Scientist: The target is the Knr4/Smi1-like domain-containing protein from Adhaeretor mobilis.

Target sequence: MGLMGLKSTHVSKSAVYPSIPTQYKVFVNERGLFEGFTSGRPGYIRLWALENIMEFNADLSVDELAPGYIAFAGNGAGEVAAFDGTGAVFMLPMIGMEAQYADPIASSFSELAGRFKYSRRPSVVMRVWRQFKFLFHPLRK

Starting minibinder: SKKRKRRKKLLKEIRKLQKFSKKGKFNIDNLKKLVKALKEFDPDFDVDVDDIDDIDDIDKLIKGLEKIKDKFNPHFIDNLIKFLKRIKKR

Predicted starting complex, target first:
Amino acid sequence: MGLMGLKSTHVSKSAVYPSIPTQYKVFVNERGLFEGFTSGRPGYIRLWALENIMEFNADLSVDELAPGYIAFAGNGAGEVAAFDGTGAVFMLPMIGMEAQYADPIASSFSELAGRFKYSRRPSVVMRVWRQFKFLFHPLRK
Amino acid sequence: SKKRKRRKKLLKEIRKLQKFSKKGKFNIDNLKKLVKALKEFDPDFDVDVDDIDDIDDIDKLIKGLEKIKDKFNPHFIDNLIKFLKRIKKR
């Protein structure tokens, strides 16, 4: 019932976002979208598909609220991971988002991706995390 | 669906409040609109719009949010409360 797919009905804005790093594009194309735990920060991450990034940033008003950032992933706990203009990775709160609250967590996507914990099979922990509410699903419990 | 539309409206009002707060243009009408959107989204949200007259009445909104917290994603409600407390201190 609490679906993530907020439909954008707005005309495309002339929003200014940093470029999505090539490292991210290559990773997603070659390894797919990671969702899972990390060693160190952010602790858990769900990457966004390239075709959804602009819509999600528009839905969050990232260009206005935290100029200089482009969000690319969520942590399942009300924060998004975002690139700045150099490709460094920061956490931003979804509610009360401002650039001054951007908290650095990695110098590049490759550094962040080195923290991803892959599993050969689903675990009990992975099932618990799949039940976690993510962006825009306030009614799911 | 109606539930999806109500969620979208609530998120839109939160975004408006964030934008006004960032620009220093917050006023009590923005808070009243958020209260109305919350009541539409969850009728059990028990804050009366007419009881919201100034910034100190944010405490009433926070209290109402805590009562419905278990019905929502707890991170969503906790983050909204945190934001509202930040607005009050400005």

Colleague: All structures and binding outcomes here are computational predictions, not measurements.

Scientist: What does R86K do? The binder's Arg86, in helix 4, hydrogen-bonds to the backbone of target Gly96 and lies against Gly96 and Tyr101.

Colleague: It is predicted to bind much more weakly, with no reliable placement on the target. Lysine keeps the charge, so arginine's reach and flat, hydrogen-bonding guanidinium group probably matter.

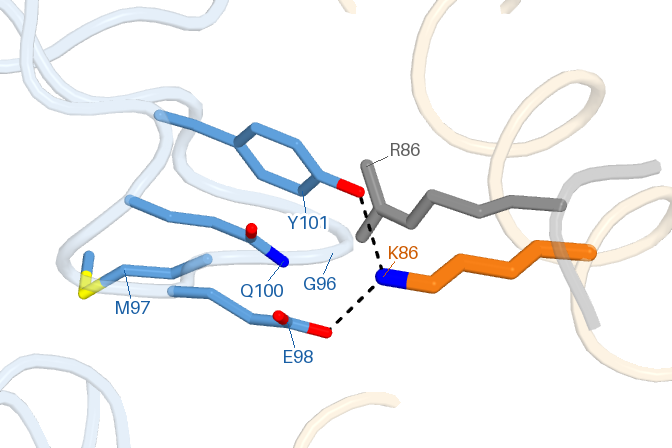
R86K near target Gly96, Glu98 and Tyr101, with the old side chain gray, the new one orange and target residues blue. The close-ups each come from a single predicted structure, whose polar contacts are dashed; some don't hold up in repeat predictions, and the text doesn't count them.

Scientist: And Q18E+K19H, in helix 1? Gln18 touches target Leu65, Ile95 and Gly96, while Lys19 hydrogen-bonds to target Ser61 and forms a salt bridge with Glu64.

Colleague: The calculation strongly disfavors the pair and finds no dependable pose. Burying a charge among greasy residues could hurt, as could losing the salt bridge.

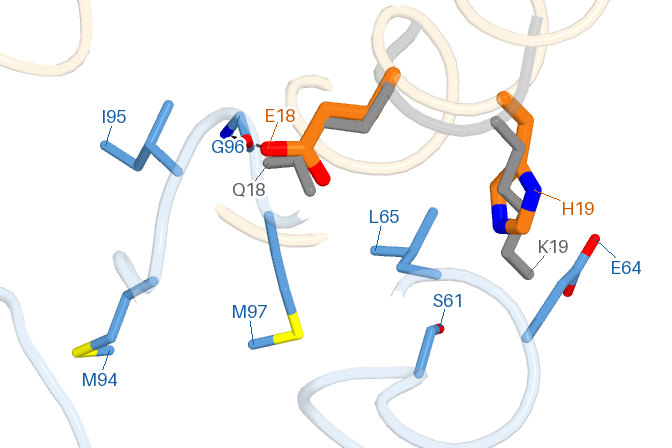
Q18E+K19H with target Ser61, Glu64, Leu65 and Ile95.

Scientist: What about I14L+H75K? Ile14 in helix 1 grazes target Ile95, and His75 in helix 4 rests on target Ala77.

Colleague: That design is less likely to bind, by the model. Its placement is uncertain, so contacts can't show which edit is responsible.

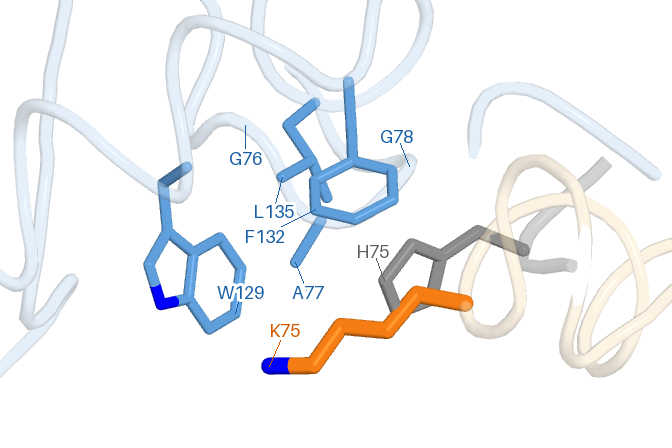
H75K near target Ala77, Trp129 and Phe132.

Scientist: In F41N+F83Y, helix 2 gives up the phenylalanine touching target Leu139, and helix 4 changes the one covering target Ile95 and Gly96.

Colleague: This is predicted to bind more tightly and becomes the parent, the design that edits now build on. Asn41 makes no lasting contact, while Tyr83 covers the same two residues. The Leu139 contact seems dispensable, but the gain has no evident cause.

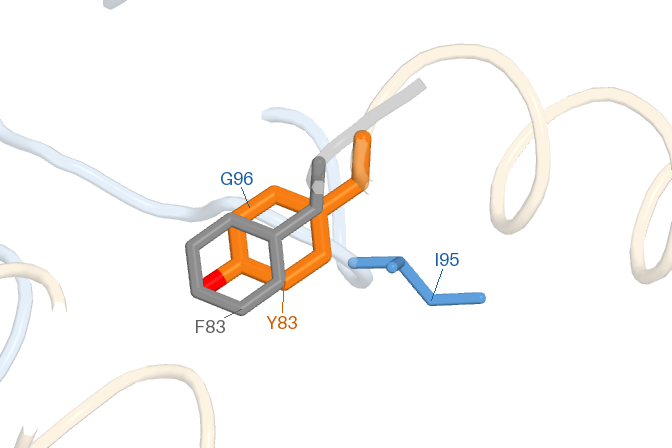
F83Y over target Ile95 and Gly96.

Scientist: How does K2E+R7K+Q18M fare? In this parent, Lys2 and Arg7 have no stable target partners. Gln18 touches target Leu65, Ile95 and Gly96 and hydrogen-bonds to the Met94 backbone.

Colleague: The combination is predicted to be very harmful, leaving no trustworthy pose. It removes that hydrogen bond and reverses a charge, but the effects can't be separated.

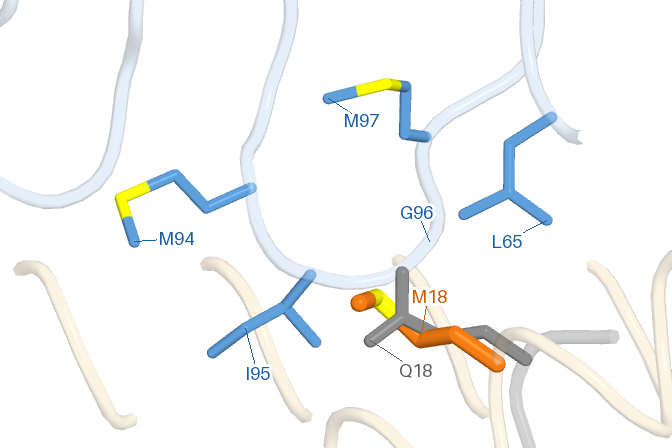
Q18M among target Leu65, Met94, Ile95 and Gly96.

Scientist: Then R7K alone, at that unengaged helix 1 position?

Colleague: It is predicted to be harmless, with no real gain, so the parent stays. Lys7 touches target Leu135. That points to K2E, Q18M or the combination as the previous design's problem.

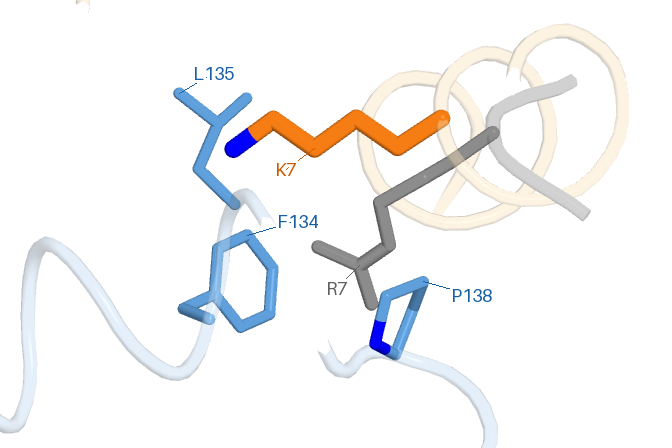
R7K near target Phe134, Leu135 and Pro138.

Scientist: And K3R+R7K+R15I, all in helix 1? Lys3 and Arg7 lack steady partners. Arg15 hydrogen-bonds to the backbone of target Asp59 and contacts Asp59, Leu60 and Leu139.

Colleague: The calculation favors it, and all three edits carry forward. Arg3 and Lys7 stay unengaged, while Ile15 sits on target Leu60. The binder shifts: its Leu11 reaches target Met94, its Gln18 moves its hydrogen bond from Met94 to Gly96, and its Lys19 touches Ser61 without the hydrogen bond. Matching isoleucine to leucine plausibly helps, though that edit isn't isolated.

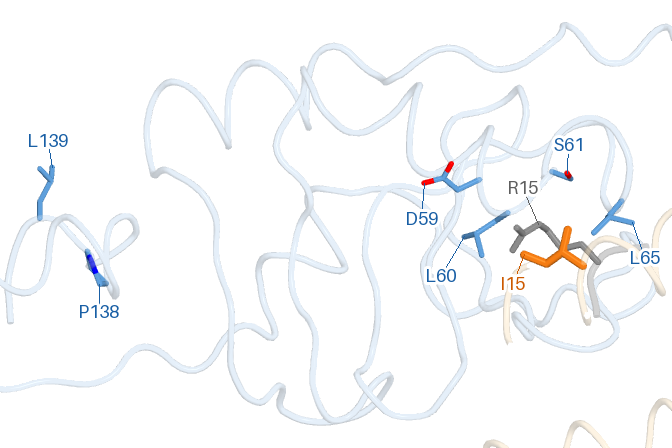
R15I beside target Asp59, Leu60 and Leu139.

Scientist: What of Q18K+Y83R+R86T? All three old residues contact target Gly96. Gln18 and Tyr83 also touch Ile95, and Arg86 now bonds with target Glu98 and Tyr101.

Colleague: Binding is far less likely, by the model, and no clear pose emerges. Two charges arrive at a nonpolar patch, and threonine is probably too short to replace arginine.

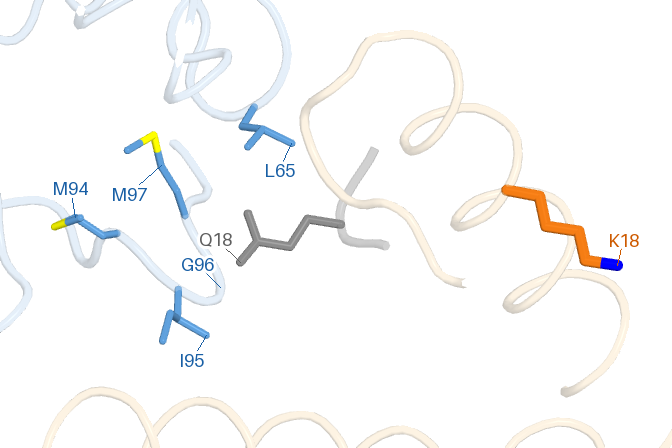
Q18K near target Leu65, Ile95 and Gly96.

Scientist: I14T changes only the binder isoleucine lying against target Ile95. What happens?

Colleague: Predicted binding is much weaker. Thr14 still touches Ile95, but the pose moves, and binder Arg86 loses its hydrogen bond to target Tyr101, as does Lys22 to the Glu64 backbone. A smaller, polar side chain likely makes a poorer partner for Ile95.

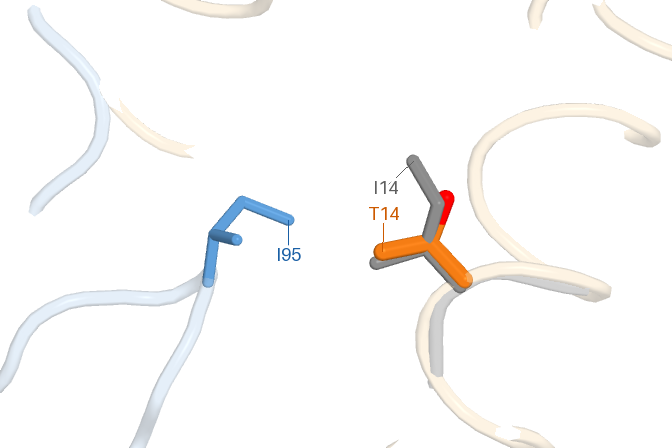
I14T beside target Ile95.

Scientist: And I15N+K19Y? Ile15 meets target Leu60, and Lys19 lies along target Ser61 and Glu64.

Colleague: They are strongly disfavored by the calculation, which can't settle on a placement. Asparagine may suit Leu60 poorly, and tyrosine removes a positive charge beside Glu64.

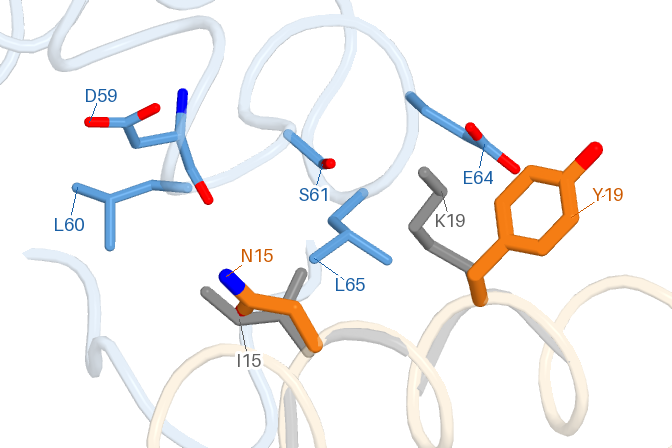
I15N+K19Y near target Leu60, Ser61 and Glu64.

Scientist: What about Q18V by itself? Gln18 touches target Leu65 and Ile95 and hydrogen-bonds to the Gly96 backbone.

Colleague: It is predicted to be very harmful, with no convincing pose. Being nonpolar isn't enough here. Short, branched valine probably can't reach into the site as glutamine does.

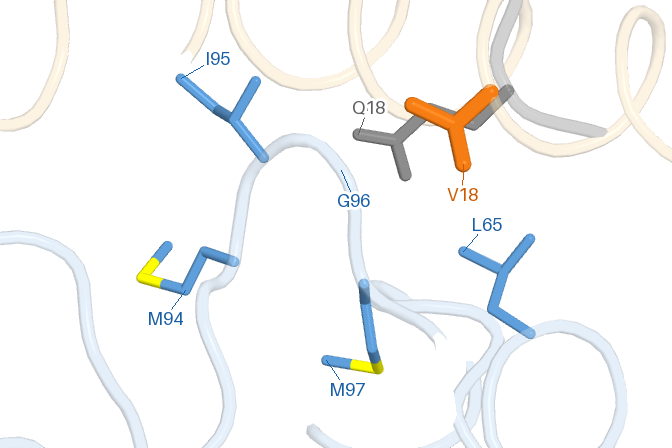
Q18V among target Leu65, Ile95 and Gly96.

Scientist: Q18W+K19L+Y83H replaces that glutamine, the lysine beside target Glu64 and the tyrosine over target Ile95 and Gly96. How does it do?

Colleague: The model finds it much less likely to bind and gives no reliable arrangement. Tryptophan may crowd the site, leucine drops the charge, and histidine offers a smaller, more polar ring. Any of these could contribute.

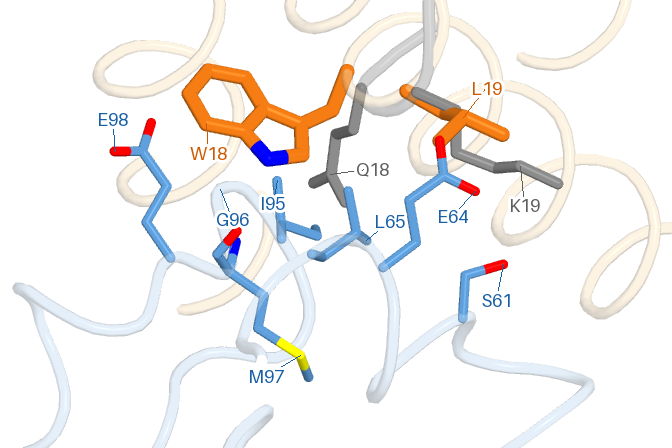
Q18W+K19L near target Glu64, Leu65 and Ile95.

Scientist: And H75V+Y83Q+R86H, along helix 4? The old residues contact target Ala77, the Ile95–Gly96 pair, and Gly96, Glu98 and Tyr101, respectively.

Colleague: A large loss of binding is predicted, and the pose is unresolved. Glutamine lacks tyrosine's broad face, and histidine probably can't span arginine's partners.

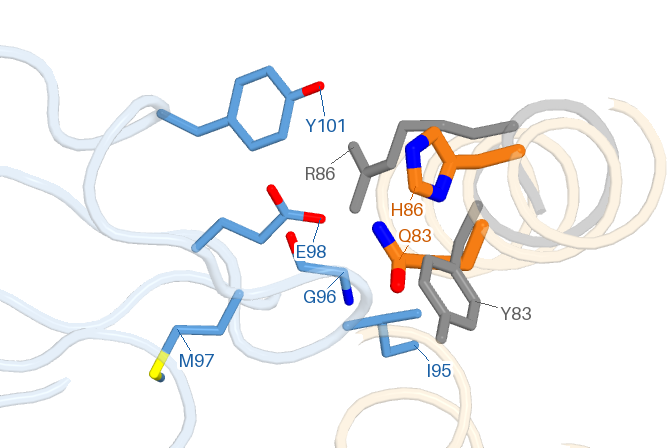
R86H+Y83Q near target Ile95, Gly96, Glu98 and Tyr101.

Scientist: What does K22F+K23Y+R86V do? Lys22 touches target Glu64 and Leu65 and hydrogen-bonds to the Glu64 backbone. Lys23 pairs with Glu64's charge, and Arg86 with Glu98's.

Colleague: The calculation heavily disfavors it, again without a credible pose. Two salt bridges become impossible, although losing Arg86 might be sufficient, given R86K.

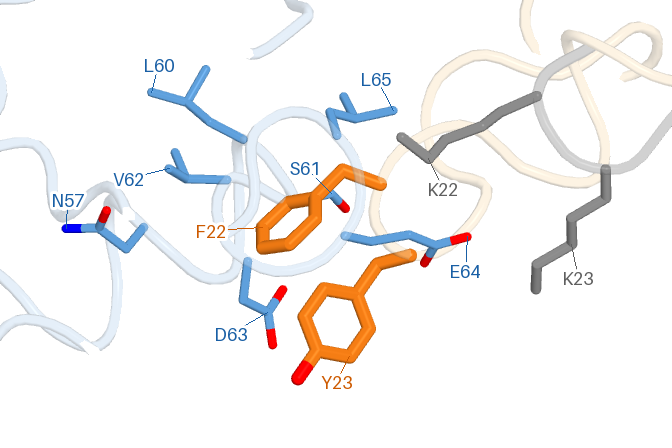
K22F+K23Y near target Asp63, Glu64 and Leu65.

Scientist: And K23R, at the helix 1 salt bridge to target Glu64?

Colleague: Tighter binding is predicted, making this the parent. Arg23 keeps the bridge, while the pose shifts and binder Lys22 loses its backbone hydrogen bond. Guanidinium may pair better with the carboxylate, though the contacts don't establish that.

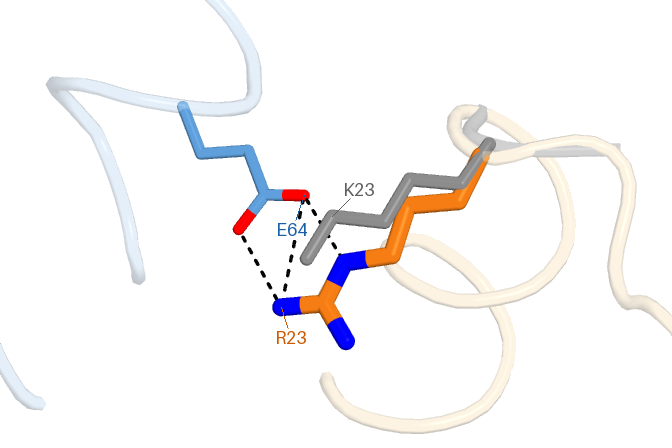
K23R facing target Glu64.

Scientist: What about K12W? Lys12 in helix 1 has no consistent target contact.

Colleague: Predicted binding is about the same, so the edit isn't kept. Trp12 finds no steady partner either, although binder Leu11 picks up target Leu135. Extra bulk here seems to offer little.

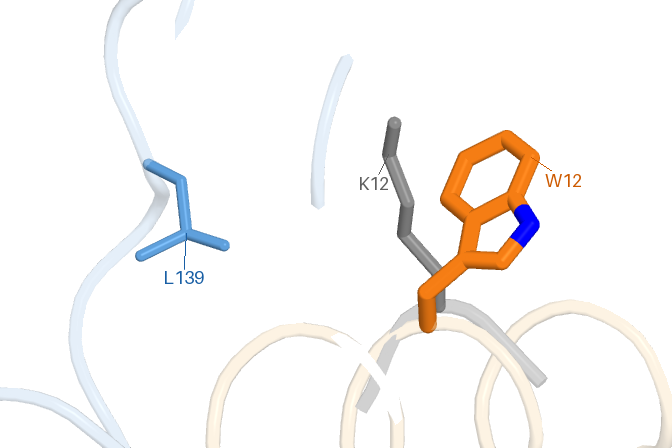
K12W near target Leu139.

Scientist: How about I14F, at the binder's contact with target Ile95?

Colleague: It is predicted to bind far more weakly, with no dependable placement. The ring may be too bulky. Together with I14T, this suggests that both shape and nonpolar character matter.

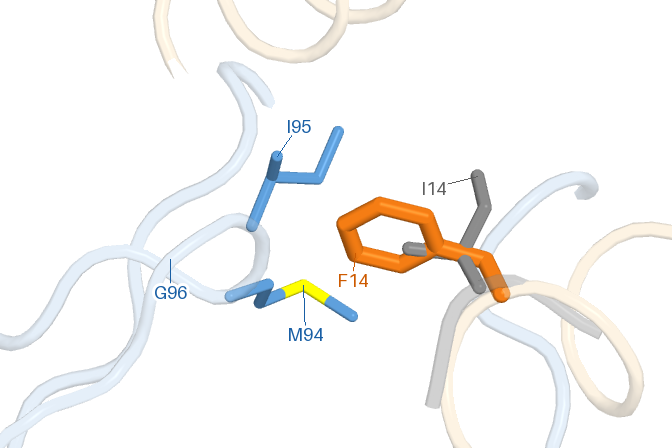
I14F near target Met94, Ile95 and Gly96.

Scientist: And L11M+Q18M+N73D? Leu11 touches target Met94. Gln18 contacts target Leu65 and Ile95 and bonds to the Gly96 backbone. Asn73, in a binder loop, brushes target Leu135.

Colleague: The design is more likely to bind, by the model, and is kept. Met11 reaches target Met94, Ile95 and Phe136. Met18 lies against Leu65, Ile95 and Gly96 without the hydrogen bond. Asp73 has no lasting contact, and binder Lys19 regains its bond to target Ser61. Flexible methionines may fill the nonpolar surface better, but no edit can claim sole credit. Q18M also appeared in a strongly disfavored design, so its companions or parent evidently matter.

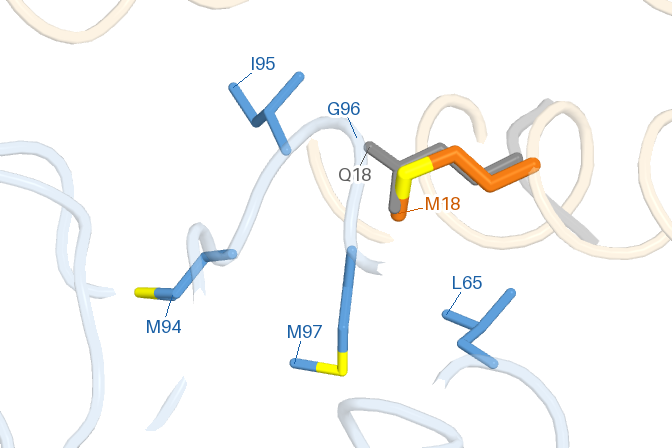
Q18M among target Leu65, Ile95 and Gly96.

Scientist: Which design is best overall?

Colleague: That one, with a confidently modelled interface and much tighter predicted binding than the start. It carries K3R+R7K+L11M+R15I+Q18M+K23R+F41N+N73D+F83Y.

Final sequence: SKRRKRKKKLMKEIIKLMKFSKRGKFNIDNLKKLVKALKENDPDFDVDVDDIDDIDDIDKLIKGLEKIKDKFDPHFIDNLIKYLKRIKKR

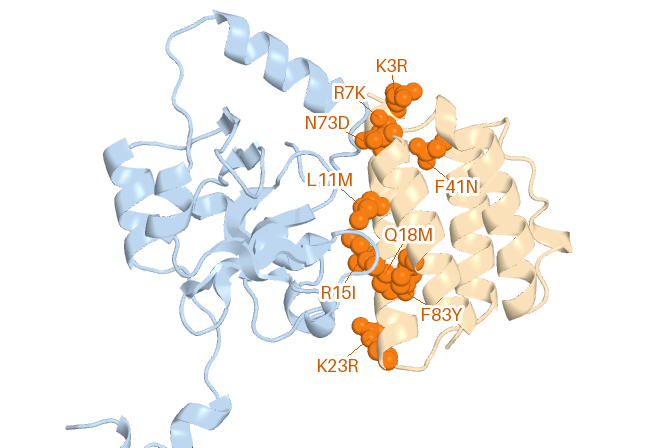
The final complex, with the target pale blue, the binder pale orange and side chains that differ from the start as orange spheres.

Scientist: So what does this target want from a binder?

Colleague: The predictions favor close, mostly nonpolar coverage of target Ile95 and its neighbors by helices 1 and 4. On the binder, that means isoleucine at 14, long unbranched side chains such as methionine at 11 and 18, and an aromatic ring at 83, supported by Phe76 and Asn79. Binder Ile15 covers target Leu60, and His75 rests on Ala77.

Around that patch, they favor positive charges: binder Lys19, Lys22 and Arg23 near target Glu64, and especially Arg86, which links target Gly96, Glu98 and Tyr101.

They argue against replacing Arg86, even with lysine, putting threonine or phenylalanine at 14, or shortening 18 to valine. Designs with a charge or tryptophan at 18, or without the lysine at 19, are also disfavored, though that evidence comes only from combined edits.